Engineer: The surface this antibody Fv covers on a YdhG-like domain-containing protein includes aromatic side chains on strands and a loop, along with a charged helical stretch.

The target sequence is: MATTDKATKEQQAVVDKIDSMPEPYRSIGRRLHEAILSAGPKLKPRLWYGMPGYATGRSTPVIVFFRLDDELMTFGLTEKAQVQRDPAATDALLPCAWYLNEFDEATAVRVGEIVRSAFGE

The starting binder is: VH: QVQLVQSGAEVKKPGSSVKVSCKASGYTFTSADIEWVRQAPGQGLEWMGIILVSYGETDYNQRFKGRVTITADESTSTAYMELSSLRSEDTAVYYCARLDQDETYVADLWGQGTLVTVSS VL: DIVMTQTPLSLSVTPGQPASISCRSSQSDPYIQLLATYHWYLQKPGQSPQLLIYEIYKRFSGVPDRFSGSGSGTDFTLKISRVEAEDVGVYYCMQRYLASATFGQGTKLEIK

Backbone model:
């Protein structure tokens, strides 16, 4: 019972954090939250150092997060994510974070791809 | 009223341990994390470590590696910091502080401090 | 591990005059810089530290508007437009990266 109640409170805390954001970032945050959970339906949302965070369980590391810093929203992967190089890339860079200031359908598709890859799908 | 209340001053001998308590009231204990900061006489603030209260996960300043243990008891809304193998340079005021996950993640509420004196 | 360097370490100000305290982070990792946050605390004589400015420039609740923060990158400044007697104490800048926090050495402010 305590574990179930705790998970519900953790999920609500993420929703409340997003709802505290000013527009347009509240709407962007809601869409981002939905895109992340659609890509990984078993993911568990929780606050991670005050940021919306997502993990495969309540006791496993956060893999994906986002934050709003004034008017700069960052969507990112932690070091616990399975970050994959673009197969066509000729450099040693591994992508781990993106800025965004709007959220369209192409963004939702790309977020879904990033999230599935980060959890090894 | 939202507050952190720490246990009273302690006098300890070198080589012993001290356990300082930090009781939270007026907010949901599991909605925030608790960190510990110390201040030697006439010196600045030194971060010791933190407990993520919902998880029980801890992270410590490497300077104290192996000597500091931070715990939390949800049933009493109390965090603890234990420092072992005490030395005279551990004489300091020890503060607990809250990082509210639901608000800005910054230490916005501090305990009153606990003086620990290590002397022979 | 990083160092937060404050200048000056001591400041003596005539009441009503401005004061300025600088803080520099030794942080060089661009990824950590993305997530790091920077804050200012005041410790008045005999008291616990109290939050003044969070996230570079945002005043905490109840902090007078004569206090302002600015900065970018690794360089940050706290300004007091008109120093009052109640401003006496030690000012600390601080970097937070996830769990970890690092304080500057402190700047002691005194009234002439």
């Amino acid at each position: 019972m305590a574990t179930t109640d705790k998970a519900t409170k953790e999920q609500q805390a993420v929703v409340d954090k997003i709802d505290s954001m000013p527009e347009p970032y509240r709407s962007i945050g809601r869409r981002l939250h939905e895109a992340i959970l659609s890509a990984g339906p078993k993911l568990k949302p929780r606050l991670w150092y005050g940021m919306p965070g997502y993990a495969t369980g309540r006791s496993t590391p956060v893999i994906v997060f986002f934050r709003l810093d004034d008017e700069l929203m960052t969507f990112g992967l932690t070091e616990k994510a399975q970050v994959q190089r673009d197969p066509a890339a000729t450099d040693a860079l591994l992508p781990c974070a993106w800025y965004l200031n709007e959220f369209d359908e192409a963004t939702a598709v790309r977020v879904g791809e990033i999230v599935r890859s980060a959890f090894g799908e | 009223q939202v507050q952190l209340v720490q246990s009273g001053a302690e006098v300890k001998k070198p080589g012993s341990s001290v356990k300082v308590s930090c009781k939270a009231s007026g907010y949901t204990f599991t909605s925030a994390d608790i960190e510990w900061v110390r201040q030697a006489p006439g010196q600045g603030l030194e971060w010791m470590g933190i407990i993520l209260v919902s998880y029980g996960e801890t992270d410590y300043n490497q300077r104290f590696k192996g000597r500091v243990t931070i715990t939390a008891d949800e049933s009493t809304s109390t965090a603890y910091m234990e420092l072992s193998s005490l030395r005279s340079e551990d004489t300091a005021v020890y503060y607990c502080a809250r990082l509210d996950q639901d608000e800005t993640y910054v230490a916005d509420l501090w305990g009153q401090g606990t003086l620990v004196t290590v002397s022979s | 591990d990083i160092v937060m360097t404050q200048t000056p370490l001591s400041l003596s100000v005539t009441p009503g005059q401005p004061a300025s305290i600088s803080c520099r982070s030794s942080q060089s990792d661009p990824y950590i810089q993305l997530l790091a946050t920077y804050h200012w605390y005041l410790q008045k004589p005999g008291q616990s530290p109290q939050l003044l400015i969070y996230e570079i420039y945002k005043r905490f609740s109840g902090v007078p508007d004569r206090f302002s923060g600015s900065g970018s990158g690794t360089d940050f400044t706290l300004k007091i437009s008109r120093v009052e007697a109640e401003d006496v104490g030690v000012y600390y800048c601080m970097q937070r990266y996830l769990a970890s926090a690092t304080f500057g050495q402190g700047t002691k402010l005194e009234i002439k």

Analyst: Every structure I describe, and every gain or loss, is computed rather than measured. Binder residues are marked VH or VL and numbered sequentially along each chain. Each mutant is built on and compared with the reference, the best design so far.

Engineer: Is binding preserved, improved or reduced following VL L98→Y?

Analyst: Greatly reduced, the predictions say. The CDR-L3 leucine rests against target W48 and Y49. Tyrosine may be too bulky there, but the mutant has no reliable modelled placement to confirm that.

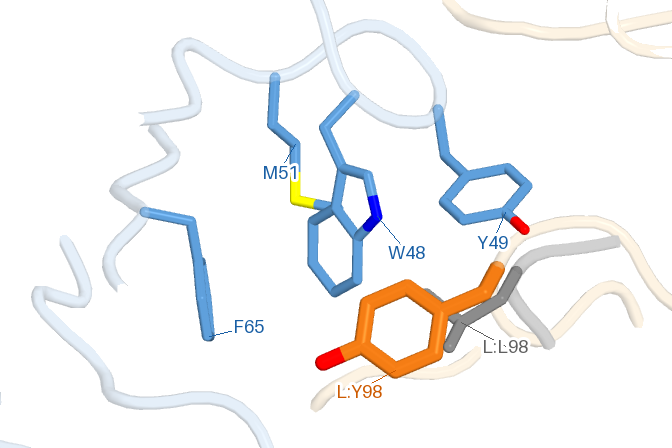
VL L98→Y is overlaid on the reference pose near target W48, Y49, M51 and F65, with the old side chain gray, the new one orange and target residues blue. The close-ups each come from a single predicted structure, whose polar contacts are dashed; some don't hold up in repeat predictions, and the text doesn't count them.

Engineer: Is binding better after VH D102→M, or not?

Analyst: Better, yes, as modelled. The CDR-H3 aspartate only grazes target A13, K17 and L47, whereas methionine lies against D16 and K17 on the target helix. A longer, neutral side chain probably adds contact while removing a negative charge near D16. This becomes the reference.

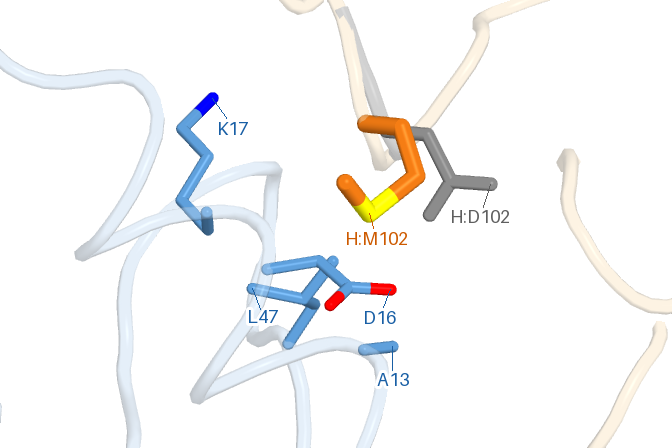
VH D102→M is shown with target A13, D16, K17 and L47.

Engineer: In your view, does VL Y31→I push affinity up or down?

Analyst: Down, by prediction. The CDR-L1 tyrosine leans on target C96, while isoleucine makes no lasting contact, presumably because it lacks the ring's reach.

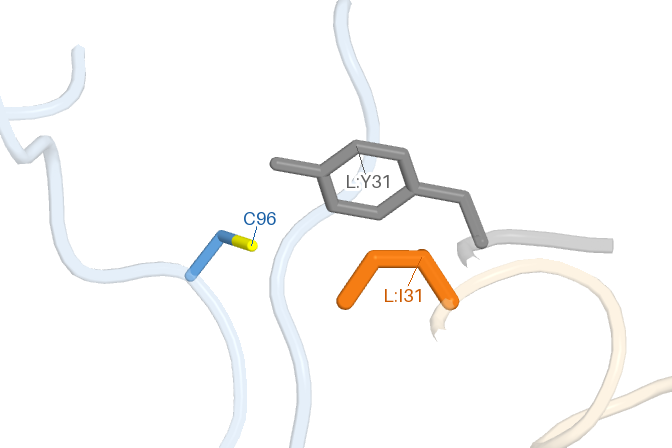
VL Y31→I is shown with target C96.

Engineer: Predict the consequence of VH Y105→F for target engagement.

Analyst: Much weaker engagement is expected. This CDR-H3 tyrosine sits against target Y49, and the mutant cannot be placed with confidence. Phenylalanine keeps the ring, so the hydroxyl seems to matter, though the contacts don't show why.

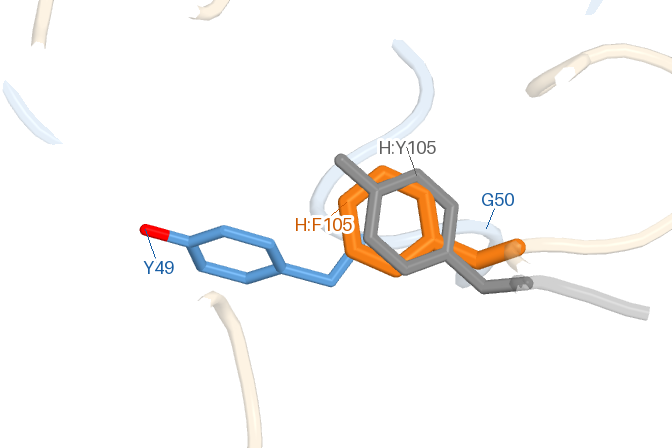
VH Y105→F is shown with target Y49 and G50.

Engineer: Would the VH Y105→I/VL L35→E/VL L98→W mutant bind less well than the reference?

Analyst: Yes, far less well in the model, with no dependable binding arrangement. In the reference, VH Y105 meets target Y49, VL L35 meets target F65, and VL L98 meets target W48 and Y49. Losing a ring, adding charge or adding bulk could each disturb this hydrophobic packing, but their effects can't be separated.

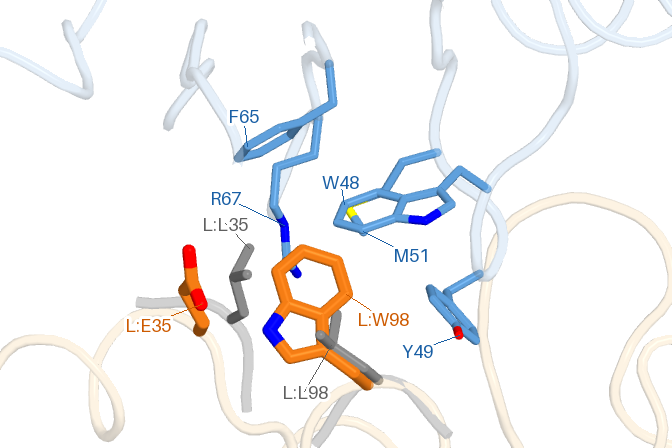
VL L35→E/L98→W is overlaid on the reference pose near target W48, Y49, M51, F65 and R67.

Engineer: Does VH T30→I/Q101→H/Y105→I preserve, improve or reduce binding?

Analyst: It sharply reduces predicted binding, leaving the new contacts uncertain. VH T30 has no regular partner, but VH Q101 touches target L47 and Y49 and hydrogen-bonds to the G50 backbone. Disturbing that, or the VH Y105 ring against target Y49, could account for the drop.

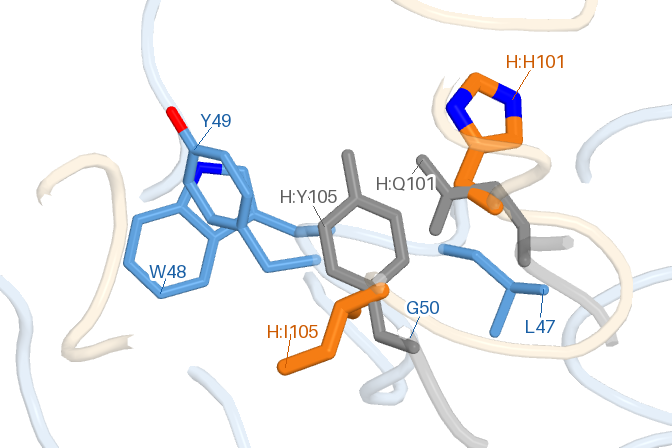
VH Q101→H/Y105→I is shown with target L47, W48, Y49 and G50.

Engineer: Is binding better after VH L52→Y, or not?

Analyst: Not better; it's predicted to be worse. The CDR-H2 leucine contacts target Y49, and tyrosine keeps that contact while adding a hydrogen bond to it. The contacts don't explain the loss, but they show that an extra hydrogen bond guarantees nothing.

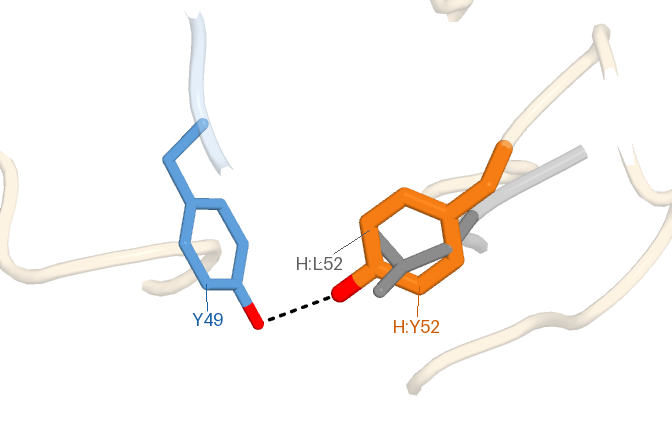
VH L52→Y is shown with target Y49.

Engineer: Which way do you think VH Q101→M/VH M102→Q/VL A99→I moves affinity?

Analyst: Far down, as computed, and the mutant's position on the target is unclear. Methionine can't make the side-chain hydrogen bond from VH Q101 to target G50. The other changes alter VH M102 against target D16 and K17, and enlarge VL A99 against target Y49. Any of them might contribute.

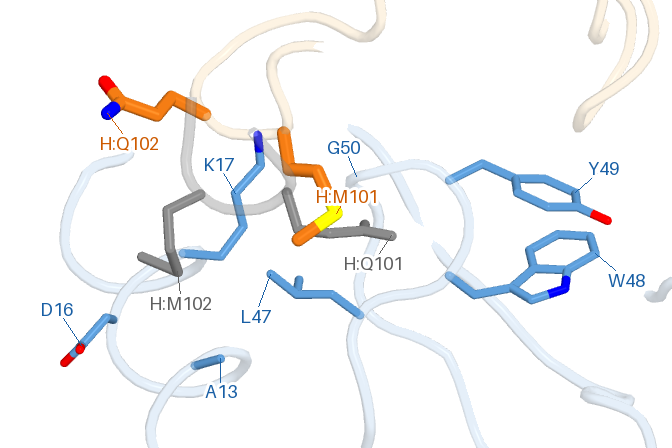
VH Q101→M/M102→Q is shown with target A13, D16, K17 and L47 through G50.

Engineer: What do you predict VL L98→D does to target engagement?

Analyst: I expect it to be much weaker. No trustworthy complex emerges, but aspartate would put a short, charged group where leucine meets target W48 and Y49. Together with the tyrosine result, that suggests both size and hydrophobicity matter here.

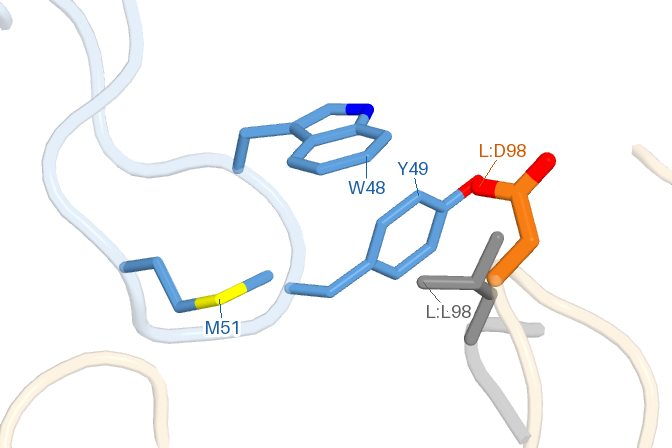
VL L98→D is shown with target W48, Y49 and M51.

Engineer: Would VH S54→Q/VH Y105→V/VL E55→K bind less well than the reference?

Analyst: Yes, far less well by prediction, with no reliable placement. VL E55 lies near the like-charged target D69, so lysine looks helpful. However, VH S54 has a backbone hydrogen bond with target K6, and valine removes the VH Y105 ring from target Y49. Any benefit from reversing the charge could be masked.

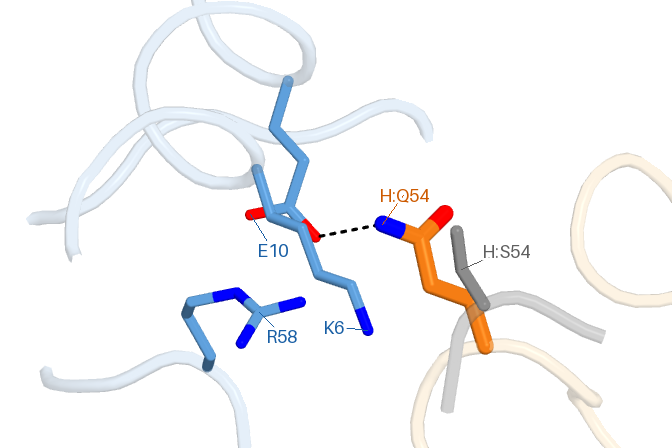
VH S54→Q is shown with target K6, E10 and R58.

Engineer: Is binding preserved, improved or reduced following VH Y55→S/VH Q101→P/VL Y57→S?

Analyst: Improved in the model, so this is the new reference. VH Y55 lies against target E10 and R46, while serine instead makes a backbone hydrogen bond with target S59. Its neighbours gain hydrogen bonds too, VH S54 with target E10 and R58, and VH E57 with target W48, perhaps because the smaller residue lets CDR-H2 settle closer.

VH P101 gives up target Y49 and G50, keeps L47 and makes a backbone hydrogen bond with K17. VL S57 loses the tyrosine's hydrogen bond to target D70, and VL E55 no longer sits near target D69. No single change can take the credit.

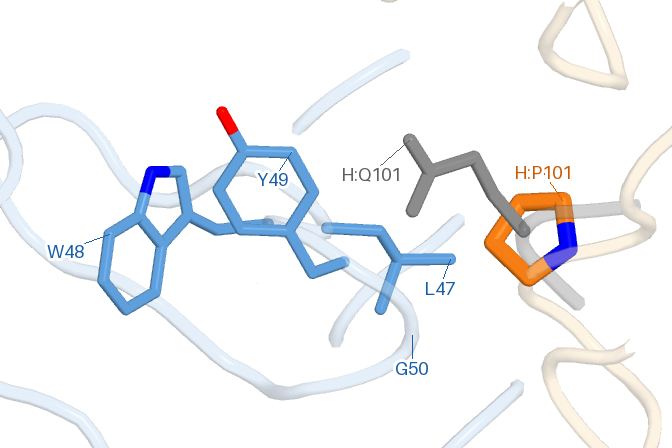
VH Q101→P is shown with target L47, W48, Y49 and G50.

Engineer: Is binding better after VL A99→L, or not?

Analyst: No, it's computed to be far worse. The CDR-L3 alanine touches target Y49. Leucine probably crowds that ring, though the mutant's structure is too uncertain to show it.

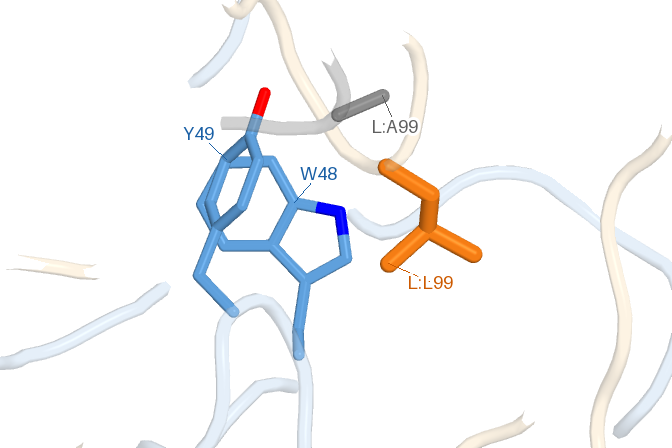
VL A99→L is shown with target W48 and Y49.

Engineer: Would you say VH S55→K pushes affinity up or down?

Analyst: Steeply down, by prediction. Lysine trades the bond with target S59 for a salt bridge to E10 and a hydrogen bond to the R58 backbone, but brings positive charge beside target R46 and R58. VH S54 loses its bonds to target E10 and R58, VH E57 loses a salt bridge to target R46, and VL E55 again approaches target D69. Repulsion and disrupted neighbours apparently outweigh the gains.

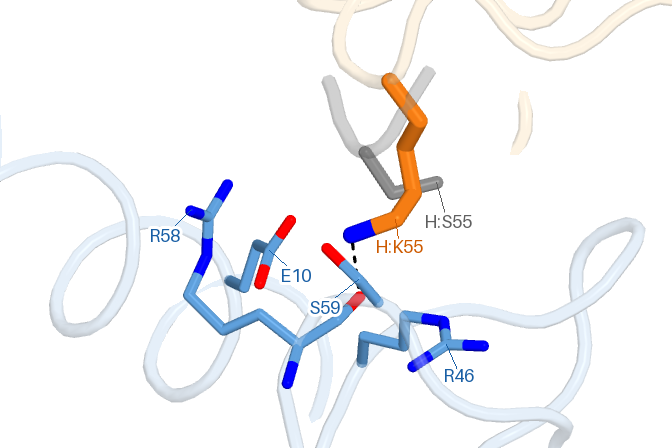
VH S55→K is shown with target E10, R46, R58 and S59.

Engineer: Predict the consequence of VL A99→I for target engagement.

Analyst: Weaker engagement is expected. Isoleucine still touches target Y49, and VH I50 joins it. But VL L98 loses target W48, VL L35 loses target F65, and VH S55 loses its bond with target S59. Bulk here seems to shift the wider interface.

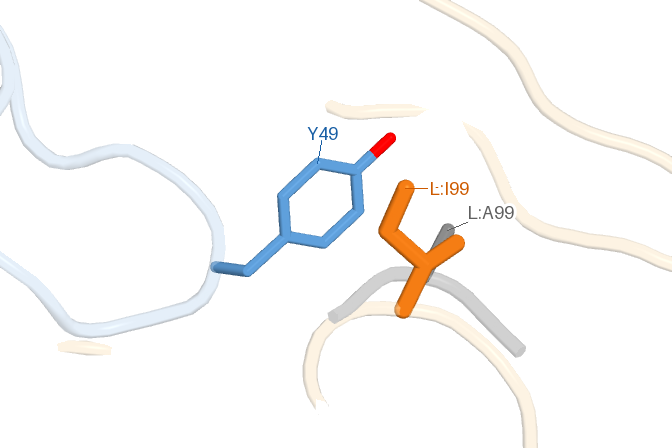
VL A99→I is shown with target Y49.

Engineer: Would VL A99→G bind less well than the reference?

Analyst: No, it's predicted to bind better, and the change is kept. Glycine only brushes target Y49, where alanine rests against it, but VL L34 gains a backbone hydrogen bond with target R67. Given the leucine and isoleucine results, room here probably matters more than direct contact.

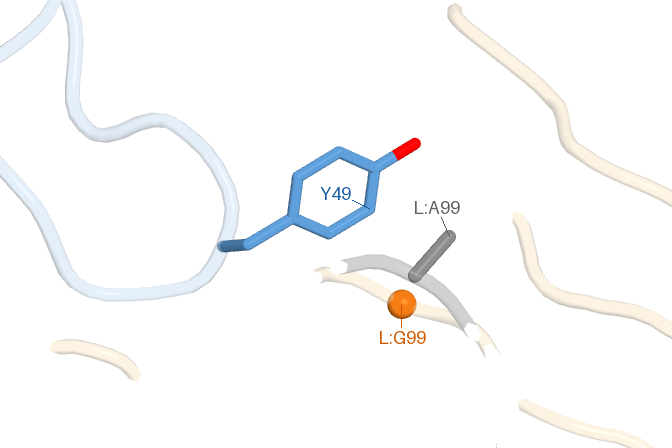
VL A99→G is shown with target Y49.

Engineer: Which design ranks highest overall?

Analyst: The one with VH Y55→S/Q101→P/D102→M and VL Y57→S/A99→G. It ranks far above the start, with a confidently predicted interface.

Its sequence is: VH: QVQLVQSGAEVKKPGSSVKVSCKASGYTFTSADIEWVRQAPGQGLEWMGIILVSSGETDYNQRFKGRVTITADESTSTAYMELSSLRSEDTAVYYCARLDPMETYVADLWGQGTLVTVSS VL: DIVMTQTPLSLSVTPGQPASISCRSSQSDPYIQLLATYHWYLQKPGQSPQLLIYEISKRFSGVPDRFSGSGSGTDFTLKISRVEAEDVGVYYCMQRYLGSATFGQGTKLEIK

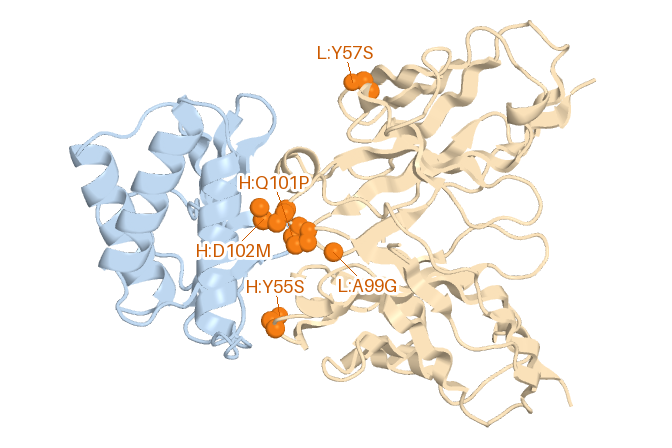
The whole final complex is shown with the target pale blue, the binder pale orange and side chains that differ from the start as orange spheres.

Engineer: What does this target want from a binder?

Analyst: The predictions favor hydrophobic cover for target W48 and Y49, with leucines at VH 52 and VL 98 and tyrosine at VH 105. Beyond that core, they favor tyrosine at VL 31 against target C96 and methionine over aspartate at VH 102 against the helix. The best design also sets VH P101 against target L47, VL L34 against target Y99 and VL L35 against target F65. Salt bridges join VH E57, VH E74 and VL K58 to target R46, K6 and D70, respectively.

Small residues appear to suit VL 99 and, less certainly, VH 55. The predictions argue against bulk at VL 99, lysine at VH 55, tyrosine or aspartate at VL 98, and removing even the hydroxyl from VH Y105.